# Nanobody mutations at the surface of phosphoheptose isomerase

Target, a bacterial phosphoheptose isomerase: MTNIENLSSALAEHQNVMSKLTALLPQIAAVANEMRACLKRGGKILLMGNGGSAADSQHIAAEIVGRYKKERRGLPSIALTTDTSIITSVGNDFGFEFIFSRQVEALCTPLDLVIGLTTSGNSPNVVRAIETAKEIGATTVGMTGGTGGKLAVLCDFCLIMPSSDTPRIQEAHIFVGHSLCELLEAD

Starting nanobody (VHH): QVQLVESGGGLVQAGGSLRLSCAASGSISSSNMMGWYRQAPGKQRELVAAIFTDGNPIYADSVKGRFTISRDNAKNTVYLQMNSLKPGDTAVYYCNLNEDRGWEEYEYWGQGTQVTVSS

Folding the sequences together gives this model.
Amino acid sequence: MTNIENLSSALAEHQNVMSKLTALLPQIAAVANEMRACLKRGGKILLMGNGGSAADSQHIAAEIVGRYKKERRGLPSIALTTDTSIITSVGNDFGFEFIFSRQVEALCTPLDLVIGLTTSGNSPNVVRAIETAKEIGATTVGMTGGTGGKLAVLCDFCLIMPSSDTPRIQEAHIFVGHSLCELLEAD
Amino acid sequence: QVQLVESGGGLVQAGGSLRLSCAASGSISSSNMMGWYRQAPGKQRELVAAIFTDGNPIYADSVKGRFTISRDNAKNTVYLQMNSLKPGDTAVYYCNLNEDRGWEEYEYWGQGTQVTVSS
Repeated sequence: MTNIENLSSALAEHQNVMSKLTALLPQIAAVANEMRACLKRGGKILLMGNGGSAADSQHIAAEIVGRYKKERRGLPSIALTTDTSIITSVGNDFGFEFIFSRQVEALCTPLDLVIGLTTSGNSPNVVRAIETAKEIGATTVGMTGGTGGKLAVLCDFCLIMPSSDTPRIQEAHIFVGHSLCELLEAD
Repeated sequence: QVQLVESGGGLVQAGGSLRLSCAASGSISSSNMMGWYRQAPGKQRELVAAIFTDGNPIYADSVKGRFTISRDNAKNTVYLQMNSLKPGDTAVYYCNLNEDRGWEEYEYWGQGTQVTVSS
């Protein structure tokens, strides 16, 4: 297979996944409403994930705190993926499974909304963070792929991308993240 | 590199019990979850139960109160005690392990064991 044939196949699969997102639009809108309700009651939006999903978490948090398109005040959001001192100390002292849940324990309140990004739905450190958020009484949201994995069972809402291929799932995740930010800025 | 071997499946009458076991071999991260999925003919694979290394379990709603998951960390073995079995529980049951290794996640599956519940 040539390089162009490989790229064409990947592009076609990307387009196929995006076309299937139409079925998820009502669920995306429902999550956006929950995020708006969270911010209105004085809560904040916490996000976490591993690797590319760590980058997506930071990207989405930046859109909320800074802005997406609309001139407005900063809105409260934290990506739990950024403080390497916390991540390394928790990882060394307690275990890598706890790098996000320890931060949820310290920072999350019942007013907050917690978004776990994991393409399988099954990353142990994300699943543990969501379980901790549920124990606190925060609203929980999964952004996954495949079957939704363990997050589909645990979360109040789970946005399950219609793919099992991690790169395609993460492409869809950022589209959904931008869509949530756009809706969050809508009056 | 990680291999999962299930055992304990079989044929049982409705209302009966079975206990599944799954032993993991190879090098396993301390940041892991083990569990069970099932797949009935013509249906998608679905989560049944999962368990953290500290024994904290997750159950699908359809099995709560009837199934109990447990693990033995010294043996890297997970167990599923299935009570009050119904014909609807008939499926191939797959052992599953997910682990964090740094920022990377790895997922492993067993070959599956058949559970058949006759009415």

The site is mostly helical, with a few adjoining loops. The target offers nonpolar surface at F96, P124, V127, V153 and L154, charges at E97, R128, E131 and K150, and a polar loop carrying S120, N122 and S123.

All structures and binding effects here are computed predictions, and none is an experimental result. Numbering runs sequentially along each chain, without an antibody scheme. Each mutant is built on and compared with the parent, meaning the best design so far.

## CDR2 and the neighbouring loops

The starting nanobody has no reliable pose, so its residues have no assignable contacts. The first mutant is I58L+N96H, in CDR2 and at the base of CDR3. Predicted binding is reduced. The pose stays uncertain, leaving no structural explanation.

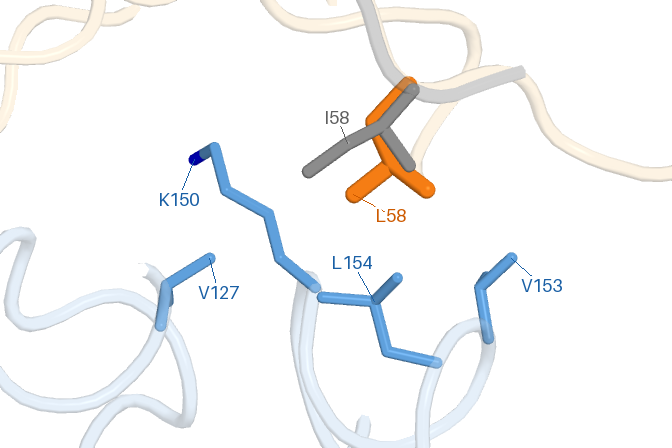
I58L near target V127, K150, V153 and L154, with the old side chain gray, the new one orange and target residues blue. Each close-up shows one of several predicted models, with close polar atoms joined by dashes; only those that persist from model to model count as bonds in the text.

N32R+M33W+A50G enlarges two CDR1 side chains and removes a methyl group in CDR2. It comes out behind in the prediction. With the placement still unsettled, the added bulk and charge cannot be tied to any target residue.

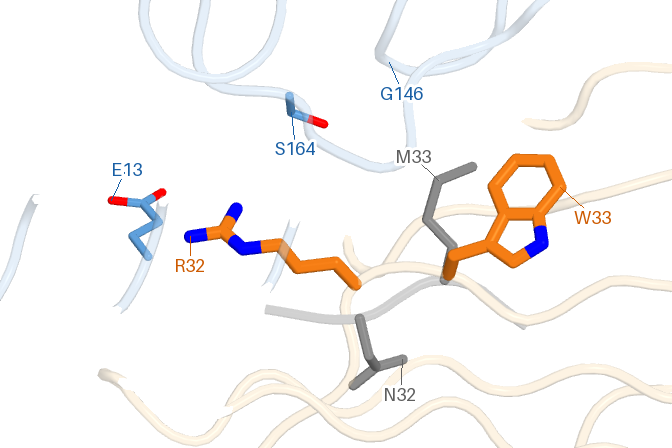
M33W and N32R near target E13, G146 and S164, with the old binder laid onto the new pose.

I58L+Y59L+E107L places leucine at two CDR2 positions and in place of a CDR3 acid. The combination is predicted to impair binding. Again, no dependable binding mode emerges to show why.

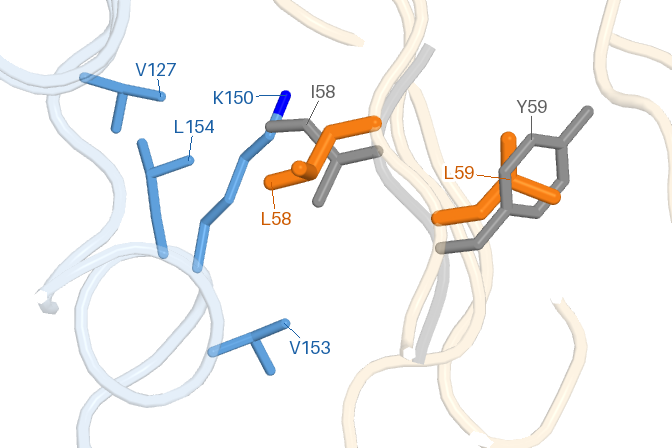
I58L and Y59L with target V127, K150, V153 and L154.

I58L+N98A pairs the same CDR2 swap with removal of a CDR3 amide. Predicted binding is essentially unchanged, the pose remains unresolved, and the parent stays. I58L may be nearly neutral here, though the two mutations could also offset each other.

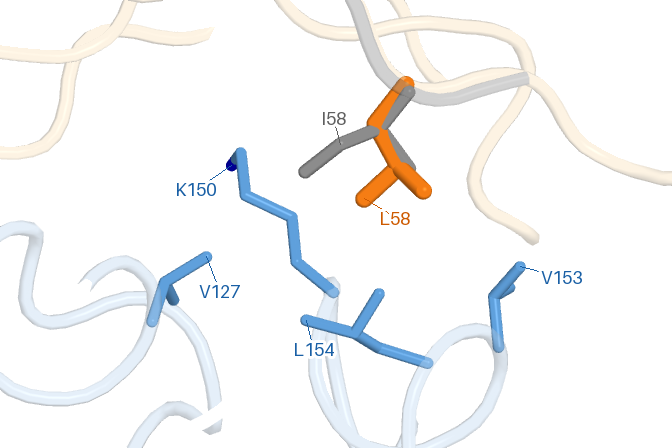
I58L beside target V127, K150, V153 and L154.

I58M+N98L tries a flexible methionine and a nonpolar leucine at those same positions. This mutant falls behind the starting sequence in the prediction. It has no trustworthy contacts to interpret either.

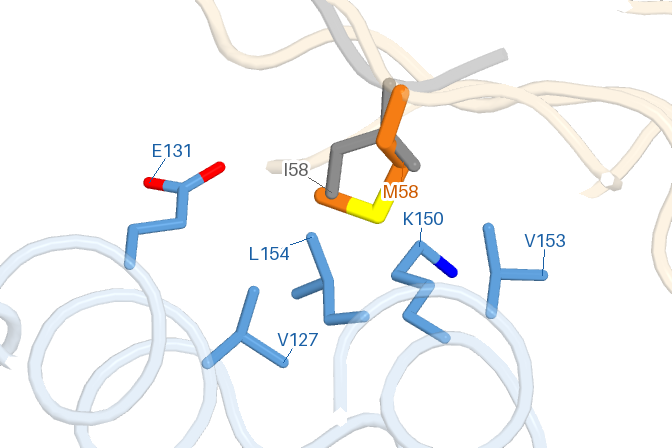
I58M among target V127, E131, K150, V153 and L154.

## Around target R128 and F96

N56D+D100M adds an acid to CDR2 and replaces one in CDR3, at positions with no defined partners in the parent. Predicted binding is greatly improved, and this becomes the parent.

The nanobody now has a well-defined pose. Its D56 forms a salt bridge with target R128, despite lying near the like charge of target E131. Its M100 rests against target F96, P124 and N125. Methionine plausibly suits this partly nonpolar patch, where burying aspartate would mean stripping water from a charge. Both mutations make chemical sense, but their contributions cannot be separated.

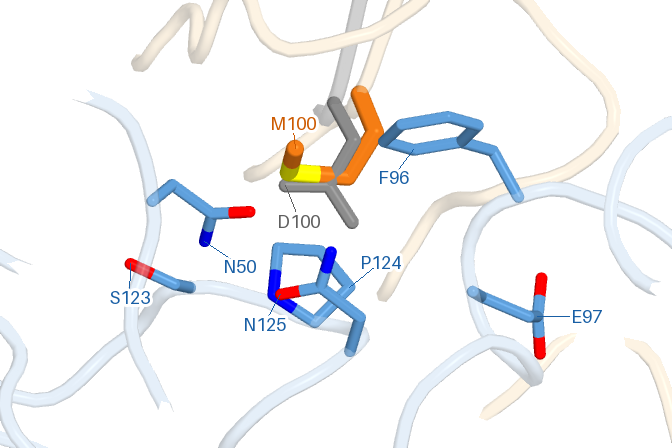
D100M with target F96, E97, P124 and N125.

Next is A50S+W103L. Binder A50 lies against target K150, while W103 in CDR3 spreads across target N50, I87, F96, I99 and F100. The mutant comes out ahead in the prediction, and both mutations carry forward.

Binder S50 keeps the K150 contact, L103 touches only target F96, and M100 loses its packing on that ring. The lost contacts do not explain a gain. Perhaps tryptophan is awkward to accommodate, or serine better suits the surroundings of a lysine.

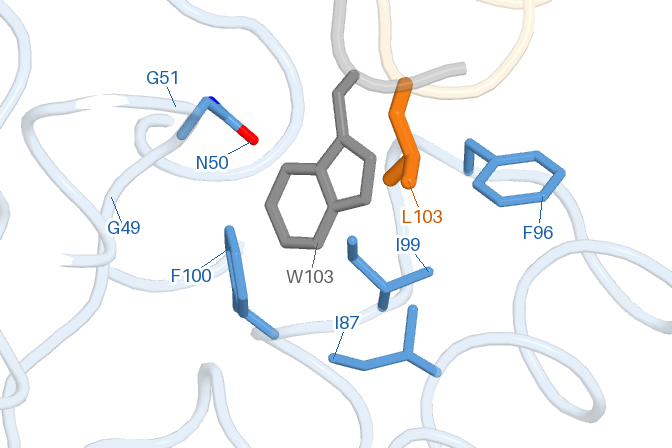
W103L with target N50, I87, F96, I99 and F100.

L103Q+E105D changes the leucine on target F96 and shortens the CDR3 glutamate that hydrogen-bonds to target N50 and S123. Predicted binding is reduced.

Q103 makes a backbone-to-backbone hydrogen bond with target G51, and D105 bonds to target S120 and S123. Binder M100 gains contact with target F96 and E97, while binder S31 loses its hold on E97. The new bonds may not repay the loss of leucine against an aromatic ring, though the shorter acid could also be responsible.

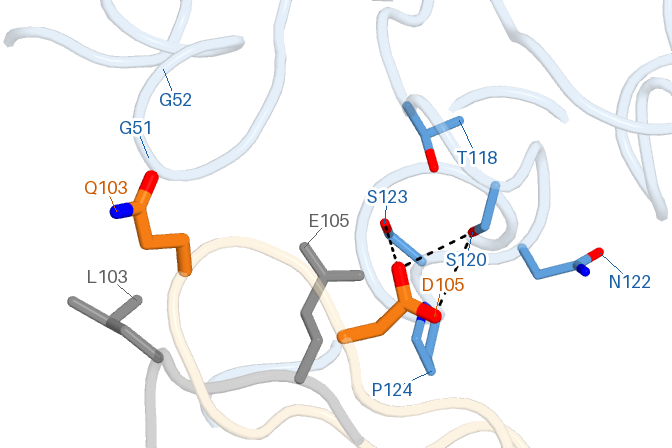
E105D and L103Q with target G51, S120, N122 and S123.

## CDR1 and CDR2 against the target helices

I58T+M100L alters two nonpolar contacts: I58 sits against target E131 and L154, and M100 against target P124 and N125. The pair is predicted to impair binding severely.

L100 retains both partners, while T58 instead touches and hydrogen-bonds to target K150. Binder S50 and N96 lose their contacts with that lysine, and binder M33 leaves target P124. Disruption around K150 is a plausible cost, but branched leucine may also be a poor substitute for methionine.

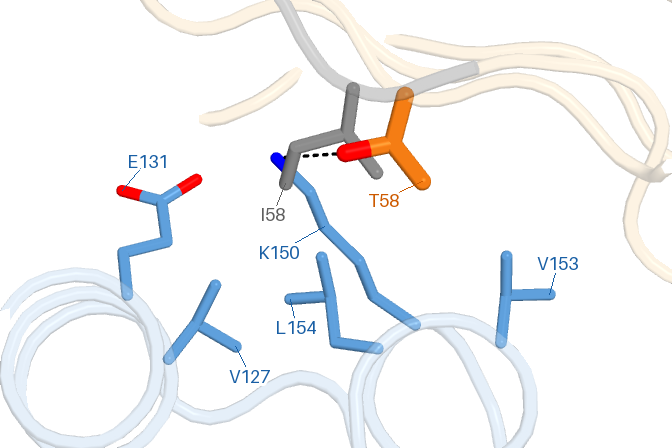
I58T with target E131, K150 and L154.

In CDR1, S31Y+M33V replaces a serine hydrogen-bonded to target E97 and a methionine lying across target P124, V127 and K150. The mutant comes out far behind in the prediction. It can no longer be placed reliably, so crowding by tyrosine and a poor fit of beta-branched valine are only guesses.

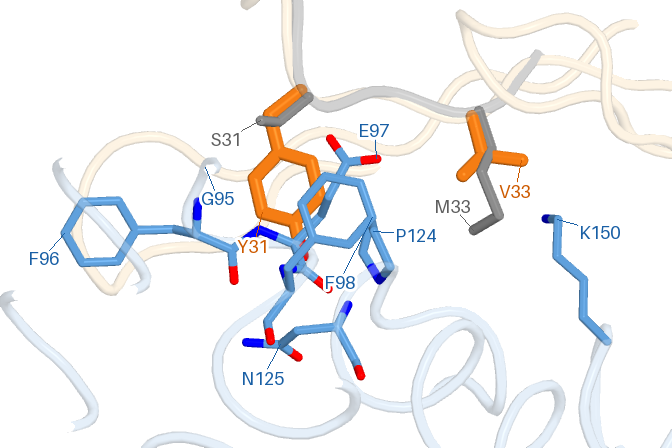
S31Y and M33V laid onto the parent's pose, near target E97, P124 and K150.

S50L+D54S changes the CDR2 serine beside target K150 and an aspartate that forms a salt bridge with target R128. Predicted binding is about the same, so the parent is retained.

The pose shifts, with L50 still against K150. S54 hydrogen-bonds to target E97 and R128 and touches target F98, while binder T53 takes over from S31 in bonding to E97. Framework Y37 trades its bond to target N122 for packing on K150. These replacements may compensate for the missing salt bridge.

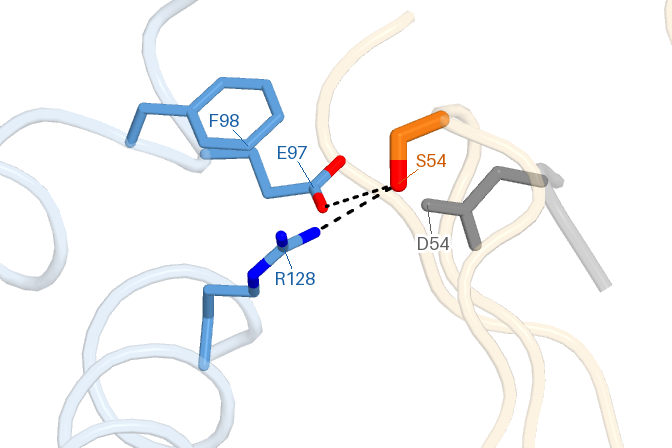
D54S with target E97, F98 and R128.

I58F+N98T+E107Q spans CDR2 and CDR3. In the parent, I58 meets target E131 and L154, N98 touches target P124 and bonds to K150, and E107 bonds to target N122. Predicted binding drops sharply.

F58 lies against target K150, V153 and L154, and both T98 and Q107 hydrogen-bond to target N122. However, position 98 no longer reaches K150, and CDR1 loses contacts with target E97 and P124. The aromatic ring or the shorter reach of threonine may unsettle the wider interface.

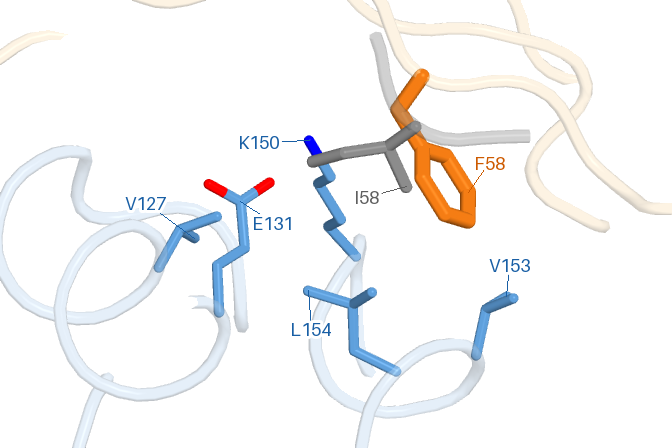
I58F with target E131, K150, V153 and L154.

S31N+D56S changes the serine bonded to target E97 and the aspartate that pairs with target R128 near E131. This mutant lands far behind in the prediction.

N31 touches E97 without the hydrogen bond, and S56 only grazes R128. Binder T53 gains a bond to E97, but binder D54 now sits near that like charge, and framework contacts with target N122 and K150 disappear. Losing the salt bridge is a likely contributor, although it is not tested alone.

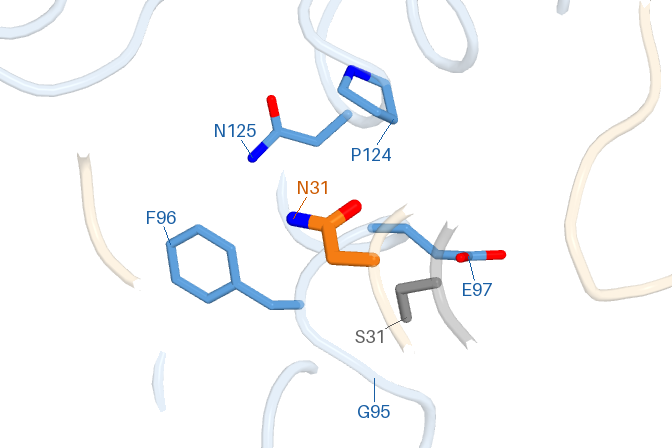
S31N with target F96, E97, P124 and N125.

S30G+F52Y changes a CDR1 serine at the fringe of target E97 and a CDR2 ring seated on target P124, V127 and R128. Predicted binding is greatly reduced, and the pose becomes uncertain. The seat may have no room for a hydroxyl, or glycine may loosen CDR1, but there are no reliable contacts to decide between them.

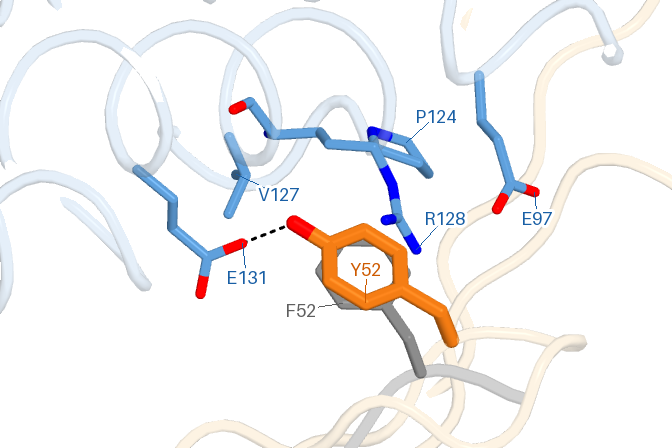
F52Y with target P124, V127, R128 and E131.

## Target F96, N122, K150 and the interface rim

L103Y+E107S replaces the CDR3 leucine on target F96 and the glutamate bonded to target N122. Together they are predicted to weaken binding substantially.

Y103 still meets F96, but S107 has no lasting partner, and binder E105 exchanges a bond to target N50 for one to S120. Serine is probably too short to reach N122. The return of an aromatic side chain at 103 may add to the cost.

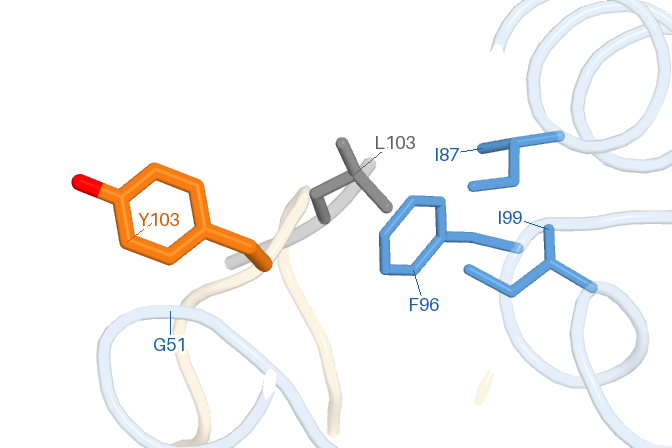
L103Y with target G51, I87, F96 and I99.

S31G+M33N+E104I removes the serine bonded to target E97, the methionine on target P124, V127 and K150, and a CDR3 acid with no stable contact. Predicted binding is improved, and all three mutations enter the parent.

N33 hydrogen-bonds to K150, G31 only brushes E97, and binder M100 regains target F96. I104 still has no steady partner. An amide can accept a hydrogen bond from lysine, which the valine tried earlier cannot, so N33 is an attractive explanation. Glycine's flexibility or the removal of a charge could matter too.

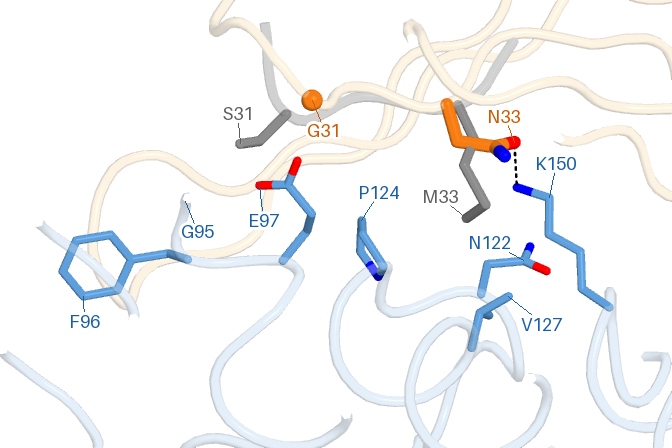
M33N and S31G with target E97, P124, V127 and K150.

G102W+E107H changes a CDR3 glycine that skims target F96, along with the glutamate bonded to target N122. The prediction puts it far behind the new parent.

W102 lies against F96 and H107 against N122, but the hydrogen bond at 107 is gone, as is the one from binder N98 to target K150. Added packing apparently fails to replace these polar links, and tryptophan may also restrict the loop's shape.

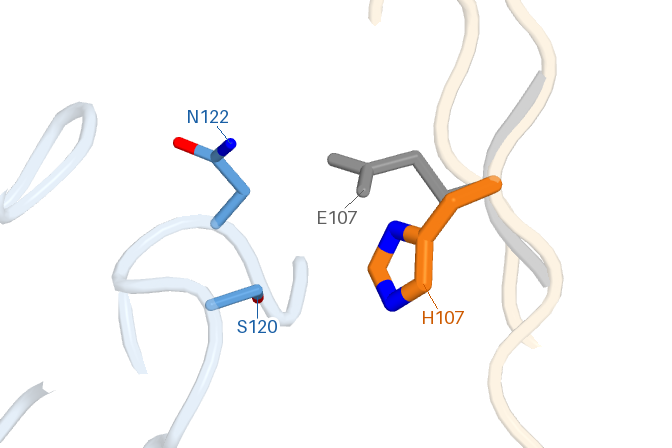
E107H with target S120 and N122.

Y59W+G102D alters two marginal contacts, Y59 in CDR2 with target V153 and G102 with target F96. Predicted binding is strongly reduced.

W59 remains only just in reach of V153, and D102 finds no consistent partner, so direct contacts do not account for the loss. Both mutants that replace G102 fare badly, suggesting that the loop needs glycine's backbone freedom, though neither isolates it.

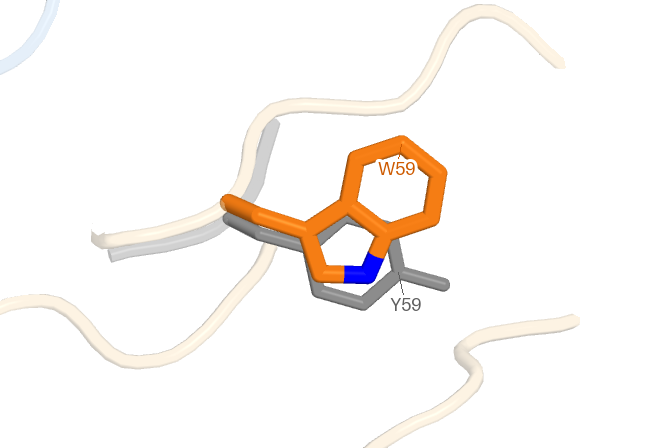
Y59W, with no target residue close enough to be drawn.

## The interface as a whole

The best design overall is S31G+M33N+A50S+N56D+D100M+W103L+E104I. It has a confidently modelled interface, and its predicted binding is far better than that of the start.

Its sequence: QVQLVESGGGLVQAGGSLRLSCAASGSISSGNNMGWYRQAPGKQRELVASIFTDGDPIYADSVKGRFTISRDNAKNTVYLQMNSLKPGDTAVYYCNLNEMRGLIEYEYWGQGTQVTVSS

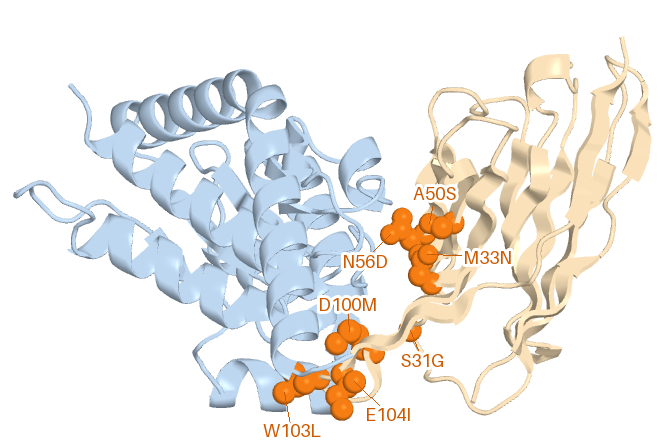
The whole final complex, with the target pale blue, the binder pale orange and side chains that differ from the start as orange spheres.

The predictions favor a nonpolar core with well-placed polar partners around it. Binder F52 covers target P124, V127 and R128, while M100 spans target F96, E97, P124 and N125. Binder L103 also meets F96. Framework L47 and CDR2 I58 flank target K150, reaching V153 and L154 respectively. The preferred side chains are phenylalanine at 52, flexible methionine at 100 and medium-sized aliphatic groups at 58 and 103.

Target R128 pairs with binder acids D54 and D56, of which D54 appears more replaceable. Target K150 takes hydrogen bonds from binder amides N33 and N98. On the target's polar loop, N122 bonds to binder Y37 and E107, and S123 to binder E105, with the reach of glutamate apparently useful at both CDR3 positions.

Because the mutations come in groups, warnings about single positions are inferences. The predictions argue against removing the acid at binder position 56 or 107, adding bulk at 31 or 102, putting a hydroxyl on F52, or using polar or aromatic side chains at 58 and 103. They favor keeping the network around target R128, K150 and N122 intact over adding contacts with larger side chains.